Interviewer: The target is a Phytophthora reverse transcriptase RNase H-like domain-containing protein.

Target sequence: LAYPDYGLPFKLTTDASKTGLGAVLSQDQGKGDQPIAYASKVNNPTVAKYSISELECLAVVWAVRLFRPHLYGRKFTIVTDHVALKWLMTTKEPAGRLHRWALTLQEFDFEVVYRPGRENQVADALSR

Starting antibody Fv, with heavy (HC) and light (LC) chains each numbered sequentially: VH: QVQLVQSGAEVKETGESLNISCKVSGNSFNFHDISWVRQMPGNGLEWMGRIDDIDLEPNYRPSFQGHVTISADKSTSTAYLQWRSLKASDTAMYYCAREGPVKVGGLLYTNAFDIWGQGTMVTVSS VL: EIVMTQSPLTLPVTPGAPASISCRSSQSLVNGDGLTLLDWYLQKPGQSPQLLIYLASNRASGVPDRFSGSGSGTDFTLKISRVEAEDVGVYYCMQTASDPDFGQGTRLEIK

Computed backbone of the complex, before any changes:
Amino acid sequence: LAYPDYGLPFKLTTDASKTGLGAVLSQDQGKGDQPIAYASKVNNPTVAKYSISELECLAVVWAVRLFRPHLYGRKFTIVTDHVALKWLMTTKEPAGRLHRWALTLQEFDFEVVYRPGRENQVADALSR
Amino acid sequence: QVQLVQSGAEVKETGESLNISCKVSGNSFNFHDISWVRQMPGNGLEWMGRIDDIDLEPNYRPSFQGHVTISADKSTSTAYLQWRSLKASDTAMYYCAREGPVKVGGLLYTNAFDIWGQGTMVTVSS
Amino acid sequence: EIVMTQSPLTLPVTPGAPASISCRSSQSLVNGDGLTLLDWYLQKPGQSPQLLIYLASNRASGVPDRFSGSGSGTDFTLKISRVEAEDVGVYYCMQTASDPDFGQGTRLEIK
């Protein structure tokens, strides 16, 4: 693992499954993307019943809260292999927990990049 | 270091309301799902329900649904267990417990209860 | 909903001797990723429970290496290689494959 360089942009890569969430925080510090931190979470039975679109969004919400000290107040990139996050951030009048998730993400300044599963391999492994 | 600090012991009568609290001290970013666990006198442990730290949505064991209310206040990092009308059978020790992380370095979050509050004794007389 | 059955319910042990506590679940605790969702706790006299083992076999932070957990599926064991006076208390297994259920507890005593 590399130490964070707060003068360089962070990348947050997330993935989700029915059984878990995964996240990798990384930076390109001159030699390609280097992991700074990563974490995984086992879903409890209630969360495991969410749709895959909801789980992918939850993975992002969970990860930005977890890595808030690295991410808040700085522009960063979120990498995900699912378009549900774009839908969440652009949907008018989302209901319930989706509304609260959208509000949480609005505290952060990010762009979203949708990538093939190869770039999500580490996050995908952590989600299991 | 994160601690769960519970409100003090309570002596109540049947039919009274009660609200007990569990405050997560330390960094608010370490707020996790919080579970409540009952231990009746001389008995084992019984999970009552949890509250999710992201959405503040409670989940209850069915036997406690409708009898207790689990809630939280995000601004104060405090979870609550509430009764509208106490019964004598509510006499017990009540613990709050935090879910994960359990791995050194905070890399794995499970549903294990890694940190527990000190307990709140509730005594309900008829 | 998942019945957790511990044995023995009371375990008297000579100081320095090994101890073994069994936990059995009414259904498999293995999730879709192959994780075994079984944890162990110790409640020392007059104290809150403390986590000993998570995911069947992993020691929690600060737990001495004389404690070990094993098992998968429905049969689980907590072992203490050398029992010390500070190990006295009630041991609980807990499953999280569904809403959490605890075993009934095993009271470890020094004889």

Designer: Every structure and outcome here is a computed prediction, not a binding measurement.

Interviewer: The first mutant is HC Y109F with LC D33S. HC Tyr109 pairs its backbone with the target's Ser40 and Val42 and lies against Lys41, Trp62 and Leu66. LC Asp33 hydrogen-bonds to target Thr19 and touches Arg128. Does the target get a stronger partner?

Designer: Yes, a stronger predicted partner, which becomes the working design. Those interactions persist, and HC Asn111 gains a hydrogen bond to the target's Val42 backbone. Phenylalanine may suit the greasy surroundings better, but either mutation could be responsible.

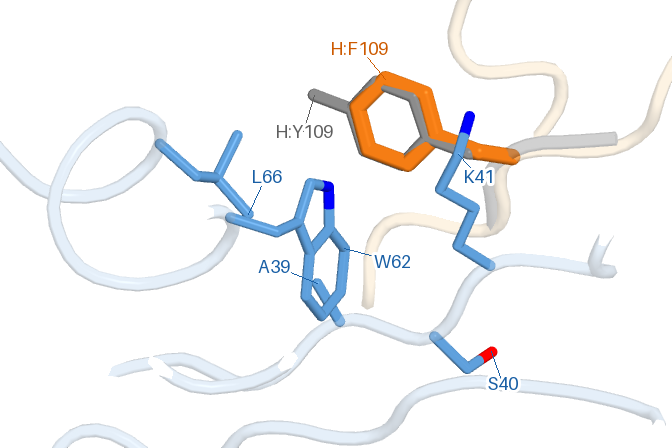
HC Y109F, with the old side chain gray, the new one orange, and target residues including Lys41, Trp62 and Leu66 blue. Only one of the repeated predictions is pictured each time, with dashes for its possible hydrogen bonds; only those that persist from model to model count as bonds in the text.

Interviewer: HC D53S/D55P/F109R replaces that phenylalanine and two aspartates that form salt bridges with target Arg65 and Arg100. Does it weaken or strengthen binding?

Designer: It greatly weakens predicted binding, and no reliable pose emerges. Removing two acids and adding an arginine probably suits this positively charged surface poorly.

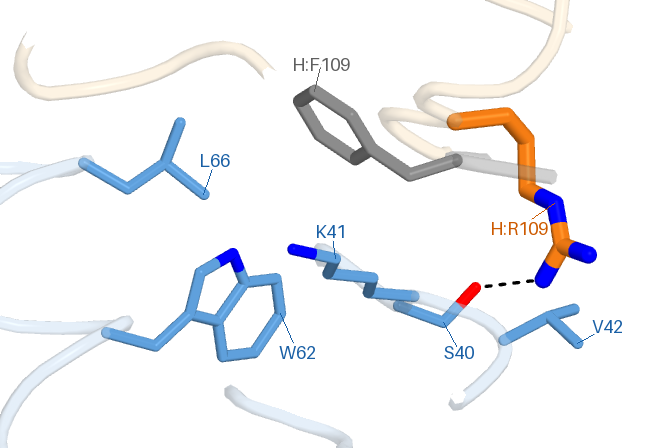
HC F109R beside target Lys41, Trp62 and Leu66.

Interviewer: HC Asp33 grazes target Lys41 and Asn44, while HC Asp53 pairs with Arg65. Can you tell me whether HC D33W/D53E damages the interface?

Designer: Yes, binding likely suffers badly. The tryptophan meets target Thr46 and Val47, the glutamate finds no lasting partner, and the binder shifts, losing contacts with Trp62, Arg100 and Trp101. The larger side chains may not fit the original arrangement.

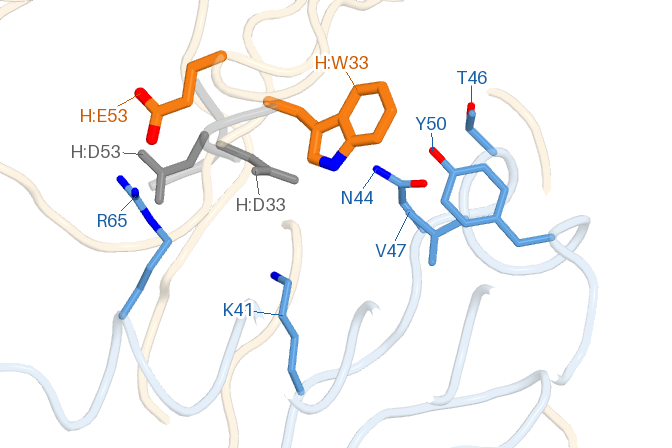
HC D33W/D53E with target Asn44, Thr46, Val47 and Arg65.

Interviewer: HC Asn59 rests on target Thr46, HC Leu108 on Ser40, and HC Phe109 on Lys41, Trp62 and Leu66. Does HC N59S/L108V/F109Q make the binder less effective?

Designer: Yes, less effective in the prediction. The serine and valine barely reach the target. The glutamine keeps the backbone pairing and hydrogen-bonds to Trp62, but no longer packs against it or Leu66. That may be a poor exchange for an aromatic ring.

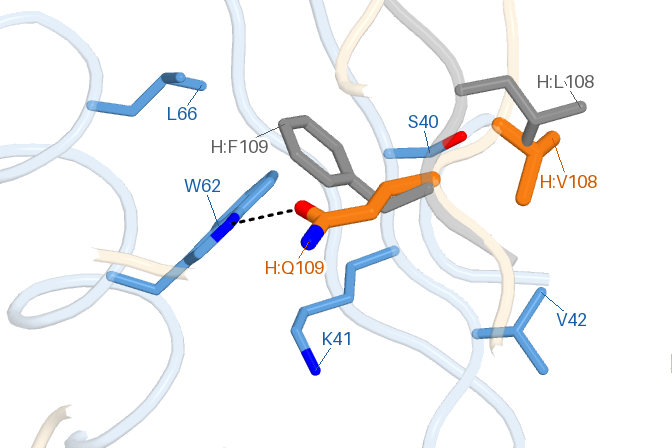
HC L108V/F109Q near target Ser40, Trp62 and Leu66.

Interviewer: Take HC D33N with LC S33I/D99E. LC Ser33 hydrogen-bonds to target Thr19, and both aspartates only brush the target. Is this a stronger partner?

Designer: No, it is predicted to be far weaker, with no trustworthy pose to explain why. Isoleucine cannot make serine's side-chain hydrogen bond, but any of the three mutations could contribute.

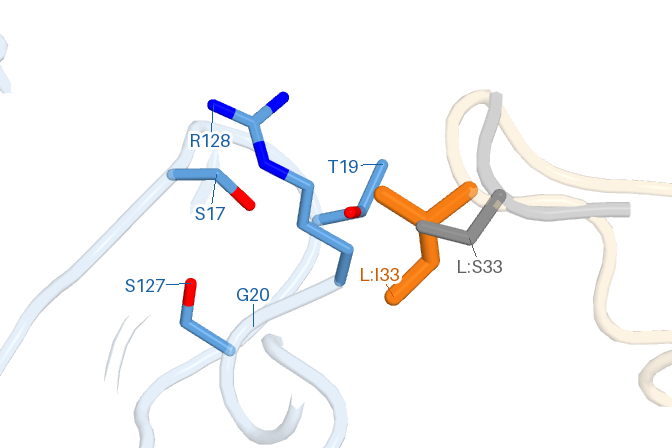
LC S33I, laid onto the earlier design's pose, near target Thr19 and Arg128.

Interviewer: LC S33T/D99V changes the same serine and the aspartate skimming target Pro45. Does binding weaken or strengthen?

Designer: It weakens in the model. The threonine touches target Thr19 and Arg128 without the hydrogen bond, and the valine has no consistent contact. Threonine's branching may be awkward here, or the lost negative charge may matter.

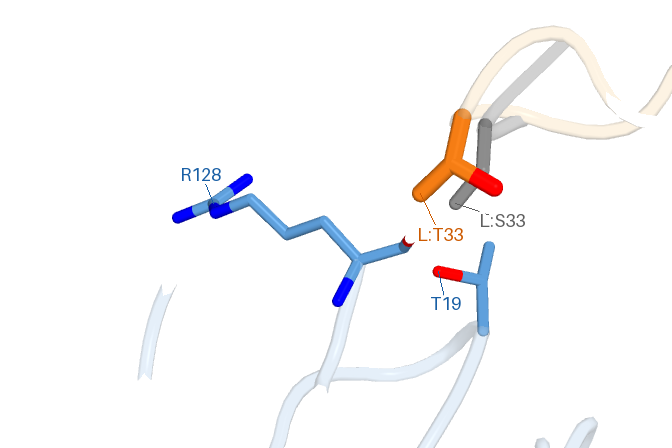
LC S33T beside target Thr19 and Arg128.

Interviewer: HC Lys103 and HC Gly105 have no stable contacts, and HC Gly106 just reaches target Tyr38. Does HC K103N/G105V/G106I damage the interface?

Designer: No, it likely benefits binding, and all three mutations join the working design. HC Ile106 settles against Tyr38, HC Val105 grazes target Leu1, and HC Asn103 stays free. Elsewhere, HC Phe29 gains contact with target Arg68, and HC Leu107 with Phe67. Replacing glycines may steady this loop, CDR-H3, and removing a lysine may ease repulsion.

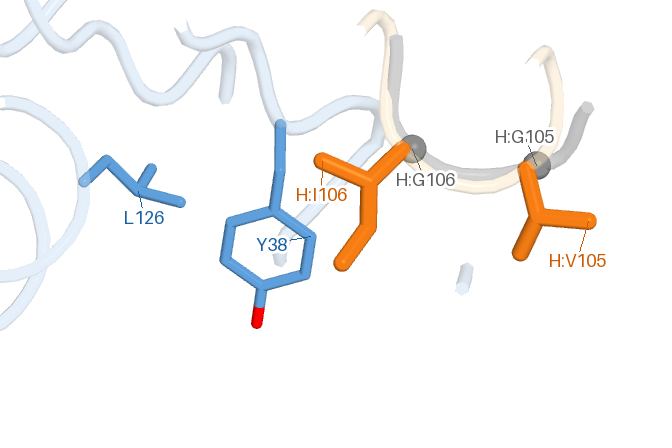
HC G105V/G106I with target Tyr38 and Leu126.

Interviewer: HC Asn111 hydrogen-bonds to the target's Val42 backbone, and LC Ser33 to Thr19. Does HC N111S with LC S33A leave the binder less effective?

Designer: No, it is predicted to be about equally effective, so the working design stands. The new serine skims target Asn44, and the alanine sits against Thr19 and Arg128. Both hydrogen bonds disappear, so neither seems essential.

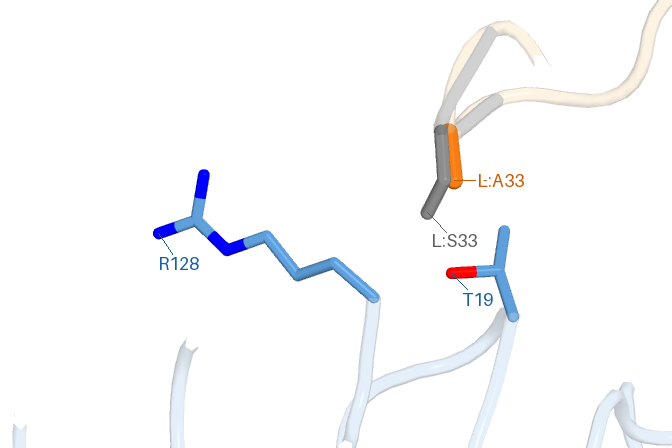
LC S33A next to target Thr19 and Arg128.

Interviewer: HC Leu107 pairs its backbone with target Tyr38 and Ser40, HC Leu108 touches Ser40, and LC Asn31 touches Thr19. Could you check whether HC L107Y/L108E with LC N31S makes a stronger partner?

Designer: It makes a roughly equivalent one in the model and is not kept. The tyrosine preserves the pairing and the packing against target Ala39, Leu66 and Phe67, adding Ala37. The other two contacts fade. Either they matter little or the tyrosine compensates.

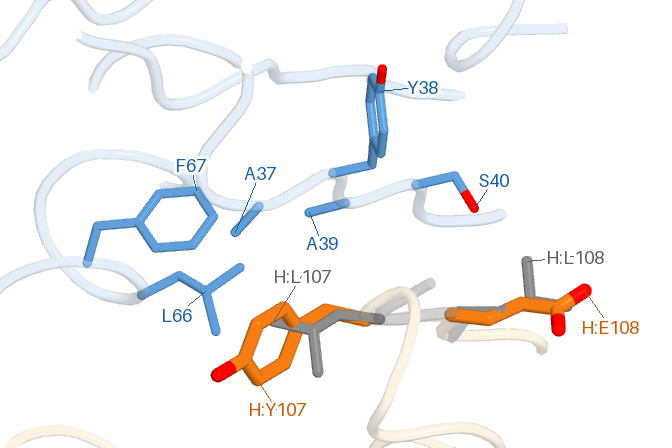
HC L107Y/L108E with target Ala37, Ser40, Leu66 and Phe67.

Interviewer: HC Asn30 hydrogen-bonds to the backbone and side chain of target Arg65, while HC Thr110 brushes Val42. Does HC N30Q/T110M weaken or strengthen binding?

Designer: It sharply weakens predicted binding. The glutamine hardly reaches Arg65, the methionine only brushes Val42, and other binder residues lose contacts with target Tyr38, Leu66 and Arg68. Either longer side chain might be displacing its loop.

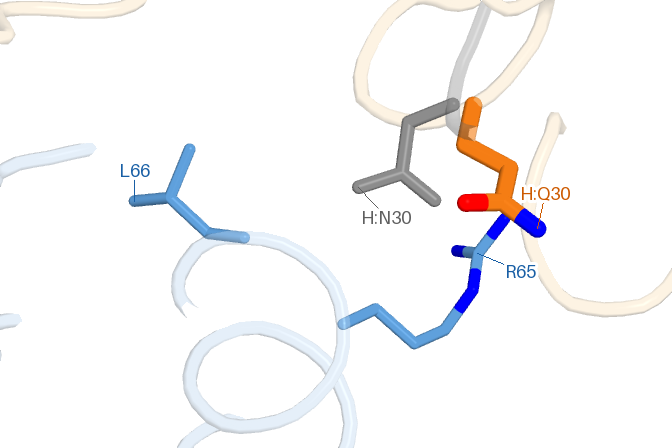
HC N30Q beside target Arg65 and Leu66.

Interviewer: HC Phe29 leans on target Arg68, HC Leu108 on Ser40, and LC Gly32 grazes Thr19. Does HC F29Y/L108M with LC G32P harm the interface?

Designer: No, binding likely holds, though the mutant is not adopted. The tyrosine adds a hydrogen bond to Arg68, the proline rests on Thr19, and the methionine scarcely meets Ser40. HC Asn30 lets go of target Arg65, so gains and losses may cancel.

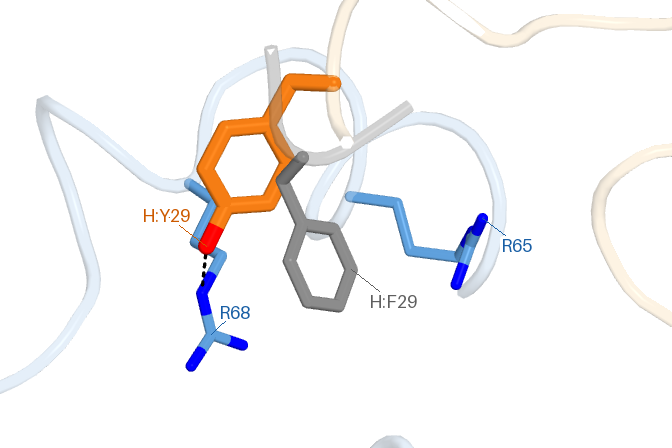
HC F29Y with target Arg65 and Arg68.

Interviewer: HC F29Y/I106G changes the ring on target Arg68 and removes the side chain on Tyr38. Is the binder less effective?

Designer: No, its computed binding is about the same, and the working design stays. The tyrosine still lies on Arg68, while the glycine loses Tyr38. This suggests that the isoleucine's packing does not by itself explain the earlier gain.

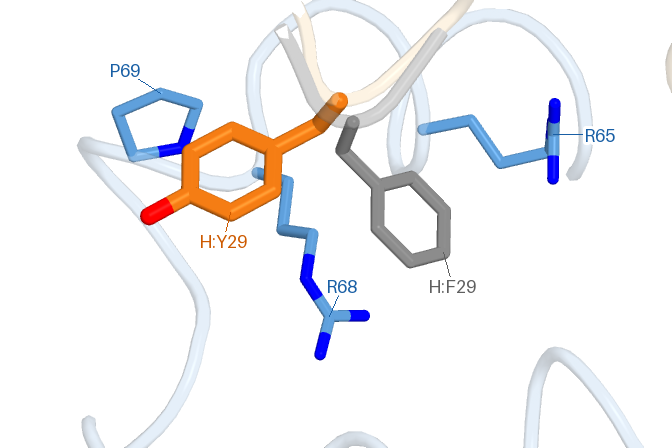
HC F29Y near target Arg65, Arg68 and Pro69.

Interviewer: HC Arg50 touches target Asn44, and HC Ile54 touches Trp62 and Arg65. HC Asp55 forms a salt bridge with Arg100 and a hydrogen bond with Trp101. Does HC R50T/I54V/D55W give the target a stronger partner?

Designer: No, a weaker one is predicted. The threonine loses Asn44 and the valine loses Trp62. The tryptophan lies against target Leu58, Arg100 and Trp101 without the aspartate's polar bonds, and HC Glu57 loses its salt bridge to Arg97. Bulk probably cannot replace that charge pairing.

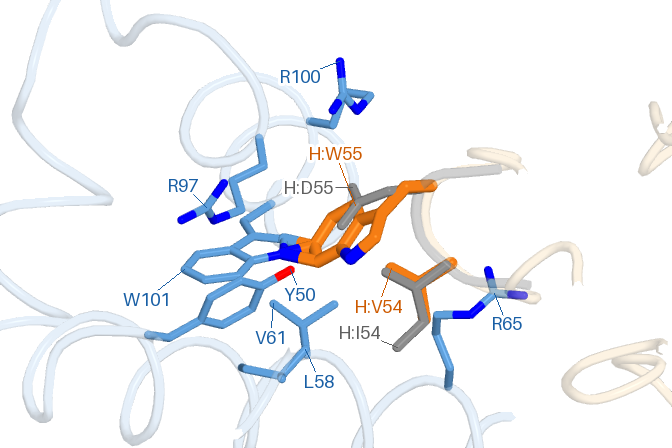
HC I54V/D55W among target Leu58, Arg65, Arg97, Arg100 and Trp101.

Interviewer: HC F29S/N103K/V105G removes the ring on target Arg68 and reverts two loop residues with little or no contact. Does that weaken or strengthen binding?

Designer: Modelled binding weakens greatly. None of the new residues holds a contact, the pose moves, and HC Asn30 leaves target Arg65. The missing ring, restored positive charge or looser loop could each contribute.

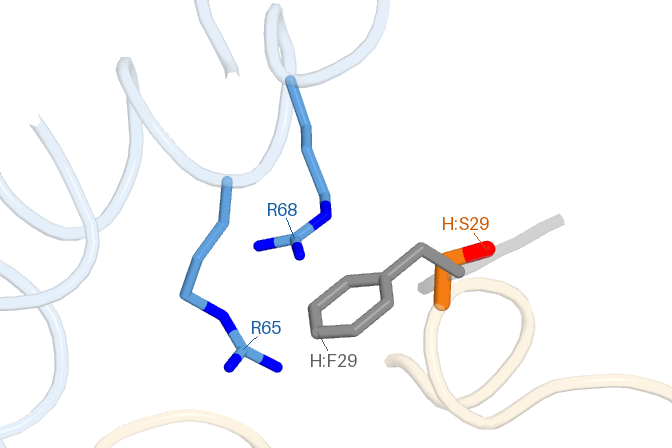
HC F29S beside target Arg65 and Arg68.

Interviewer: HC Asp53 holds target Arg65 through a salt bridge and a backbone hydrogen bond, and HC Asn111 bonds to Val42. Would HC D53N/N111P damage the interface?

Designer: Yes, binding likely suffers. HC Asn53 keeps only the backbone bond, and the proline touches target Val42 and Asn44 without hydrogen bonding. Since the mutant with HC Ser111 tolerated losing that hydrogen bond, the missing charge or proline's rigidity is the likelier cause.

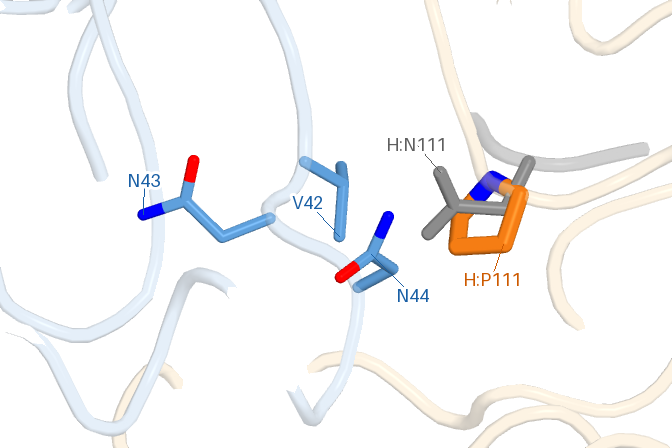
HC N111P with target Val42, Asn43 and Asn44.

Interviewer: HC Asn59 hydrogen-bonds to target Thr46, and LC Asp99 skims Pro45. Does HC N59D with LC D99W render the binder less effective?

Designer: No, it is expected to be about as effective, and it is not carried forward. The aspartate keeps the Thr46 bond and the tryptophan finds no stable contact, which probably explains why little changes.

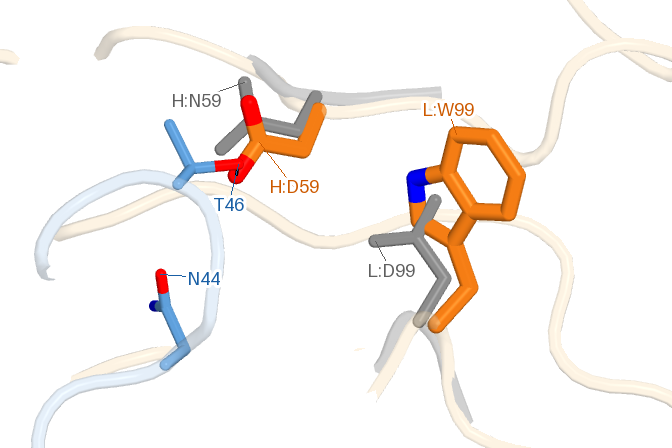
HC N59D and LC D99W with target Asn44 and Thr46.

Interviewer: HC F29Y/N30Y/L108H changes residues touching target Arg68, Arg65 and Ser40, respectively. Is the result a stronger partner?

Designer: No, an equivalent one by prediction. HC Tyr29 hydrogen-bonds to Arg68, HC Tyr30 lies against both arginines, and HC His108 keeps the Ser40 contact. The new interactions may offset the hydrogen bonds lost with HC Asn30.

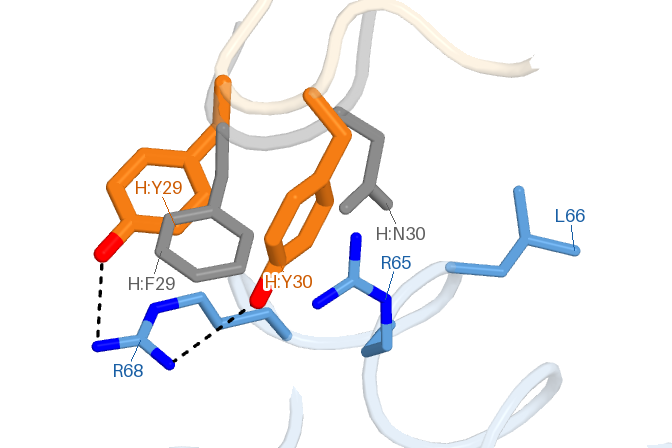
HC F29Y/N30Y near target Arg65, Leu66 and Arg68.

Interviewer: Which design is best overall?

Designer: The working design, carrying HC K103N/G105V/G106I/Y109F and LC D33S. It is predicted to bind far better than the start, with a confidently modelled interface.

Final sequence: VH: QVQLVQSGAEVKETGESLNISCKVSGNSFNFHDISWVRQMPGNGLEWMGRIDDIDLEPNYRPSFQGHVTISADKSTSTAYLQWRSLKASDTAMYYCAREGPVNVVILLFTNAFDIWGQGTMVTVSS VL: EIVMTQSPLTLPVTPGAPASISCRSSQSLVNGSGLTLLDWYLQKPGQSPQLLIYLASNRASGVPDRFSGSGSGTDFTLKISRVEAEDVGVYYCMQTASDPDFGQGTRLEIK

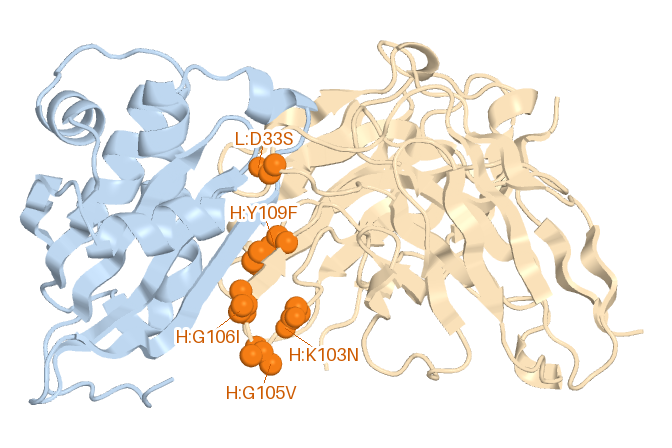
The whole final complex, with the target pale blue, the binder pale orange and the side chains that differ from the start as orange spheres.

Interviewer: What does this target want from a binder?

Designer: The predictions favor a CDR-H3 that pairs with the target strand from Tyr38 to Val42 through the backbones of HC 107 and 109. Both positions suit large, mostly nonpolar side chains: leucine or tyrosine at HC 107 against target Leu66 and Phe67, and phenylalanine at HC 109 against Trp62 and Leu66. HC Asn103 and Val105 appear worth keeping despite scant contact.

They also favor acids at HC 53, 55 and 57 facing target Arg65, Arg97 and Arg100, isoleucine at HC 54, an aromatic ring at HC 29 against Arg68, and a small residue at LC 33. HC 108 accepts varied side chains.

They disfavor removing the acids at HC 53 and 55, strongly polar residues at HC 109, branching at LC 33, and added bulk at HC 33 or 110. Every mutant combines mutations, so these preferences for single positions remain inferences.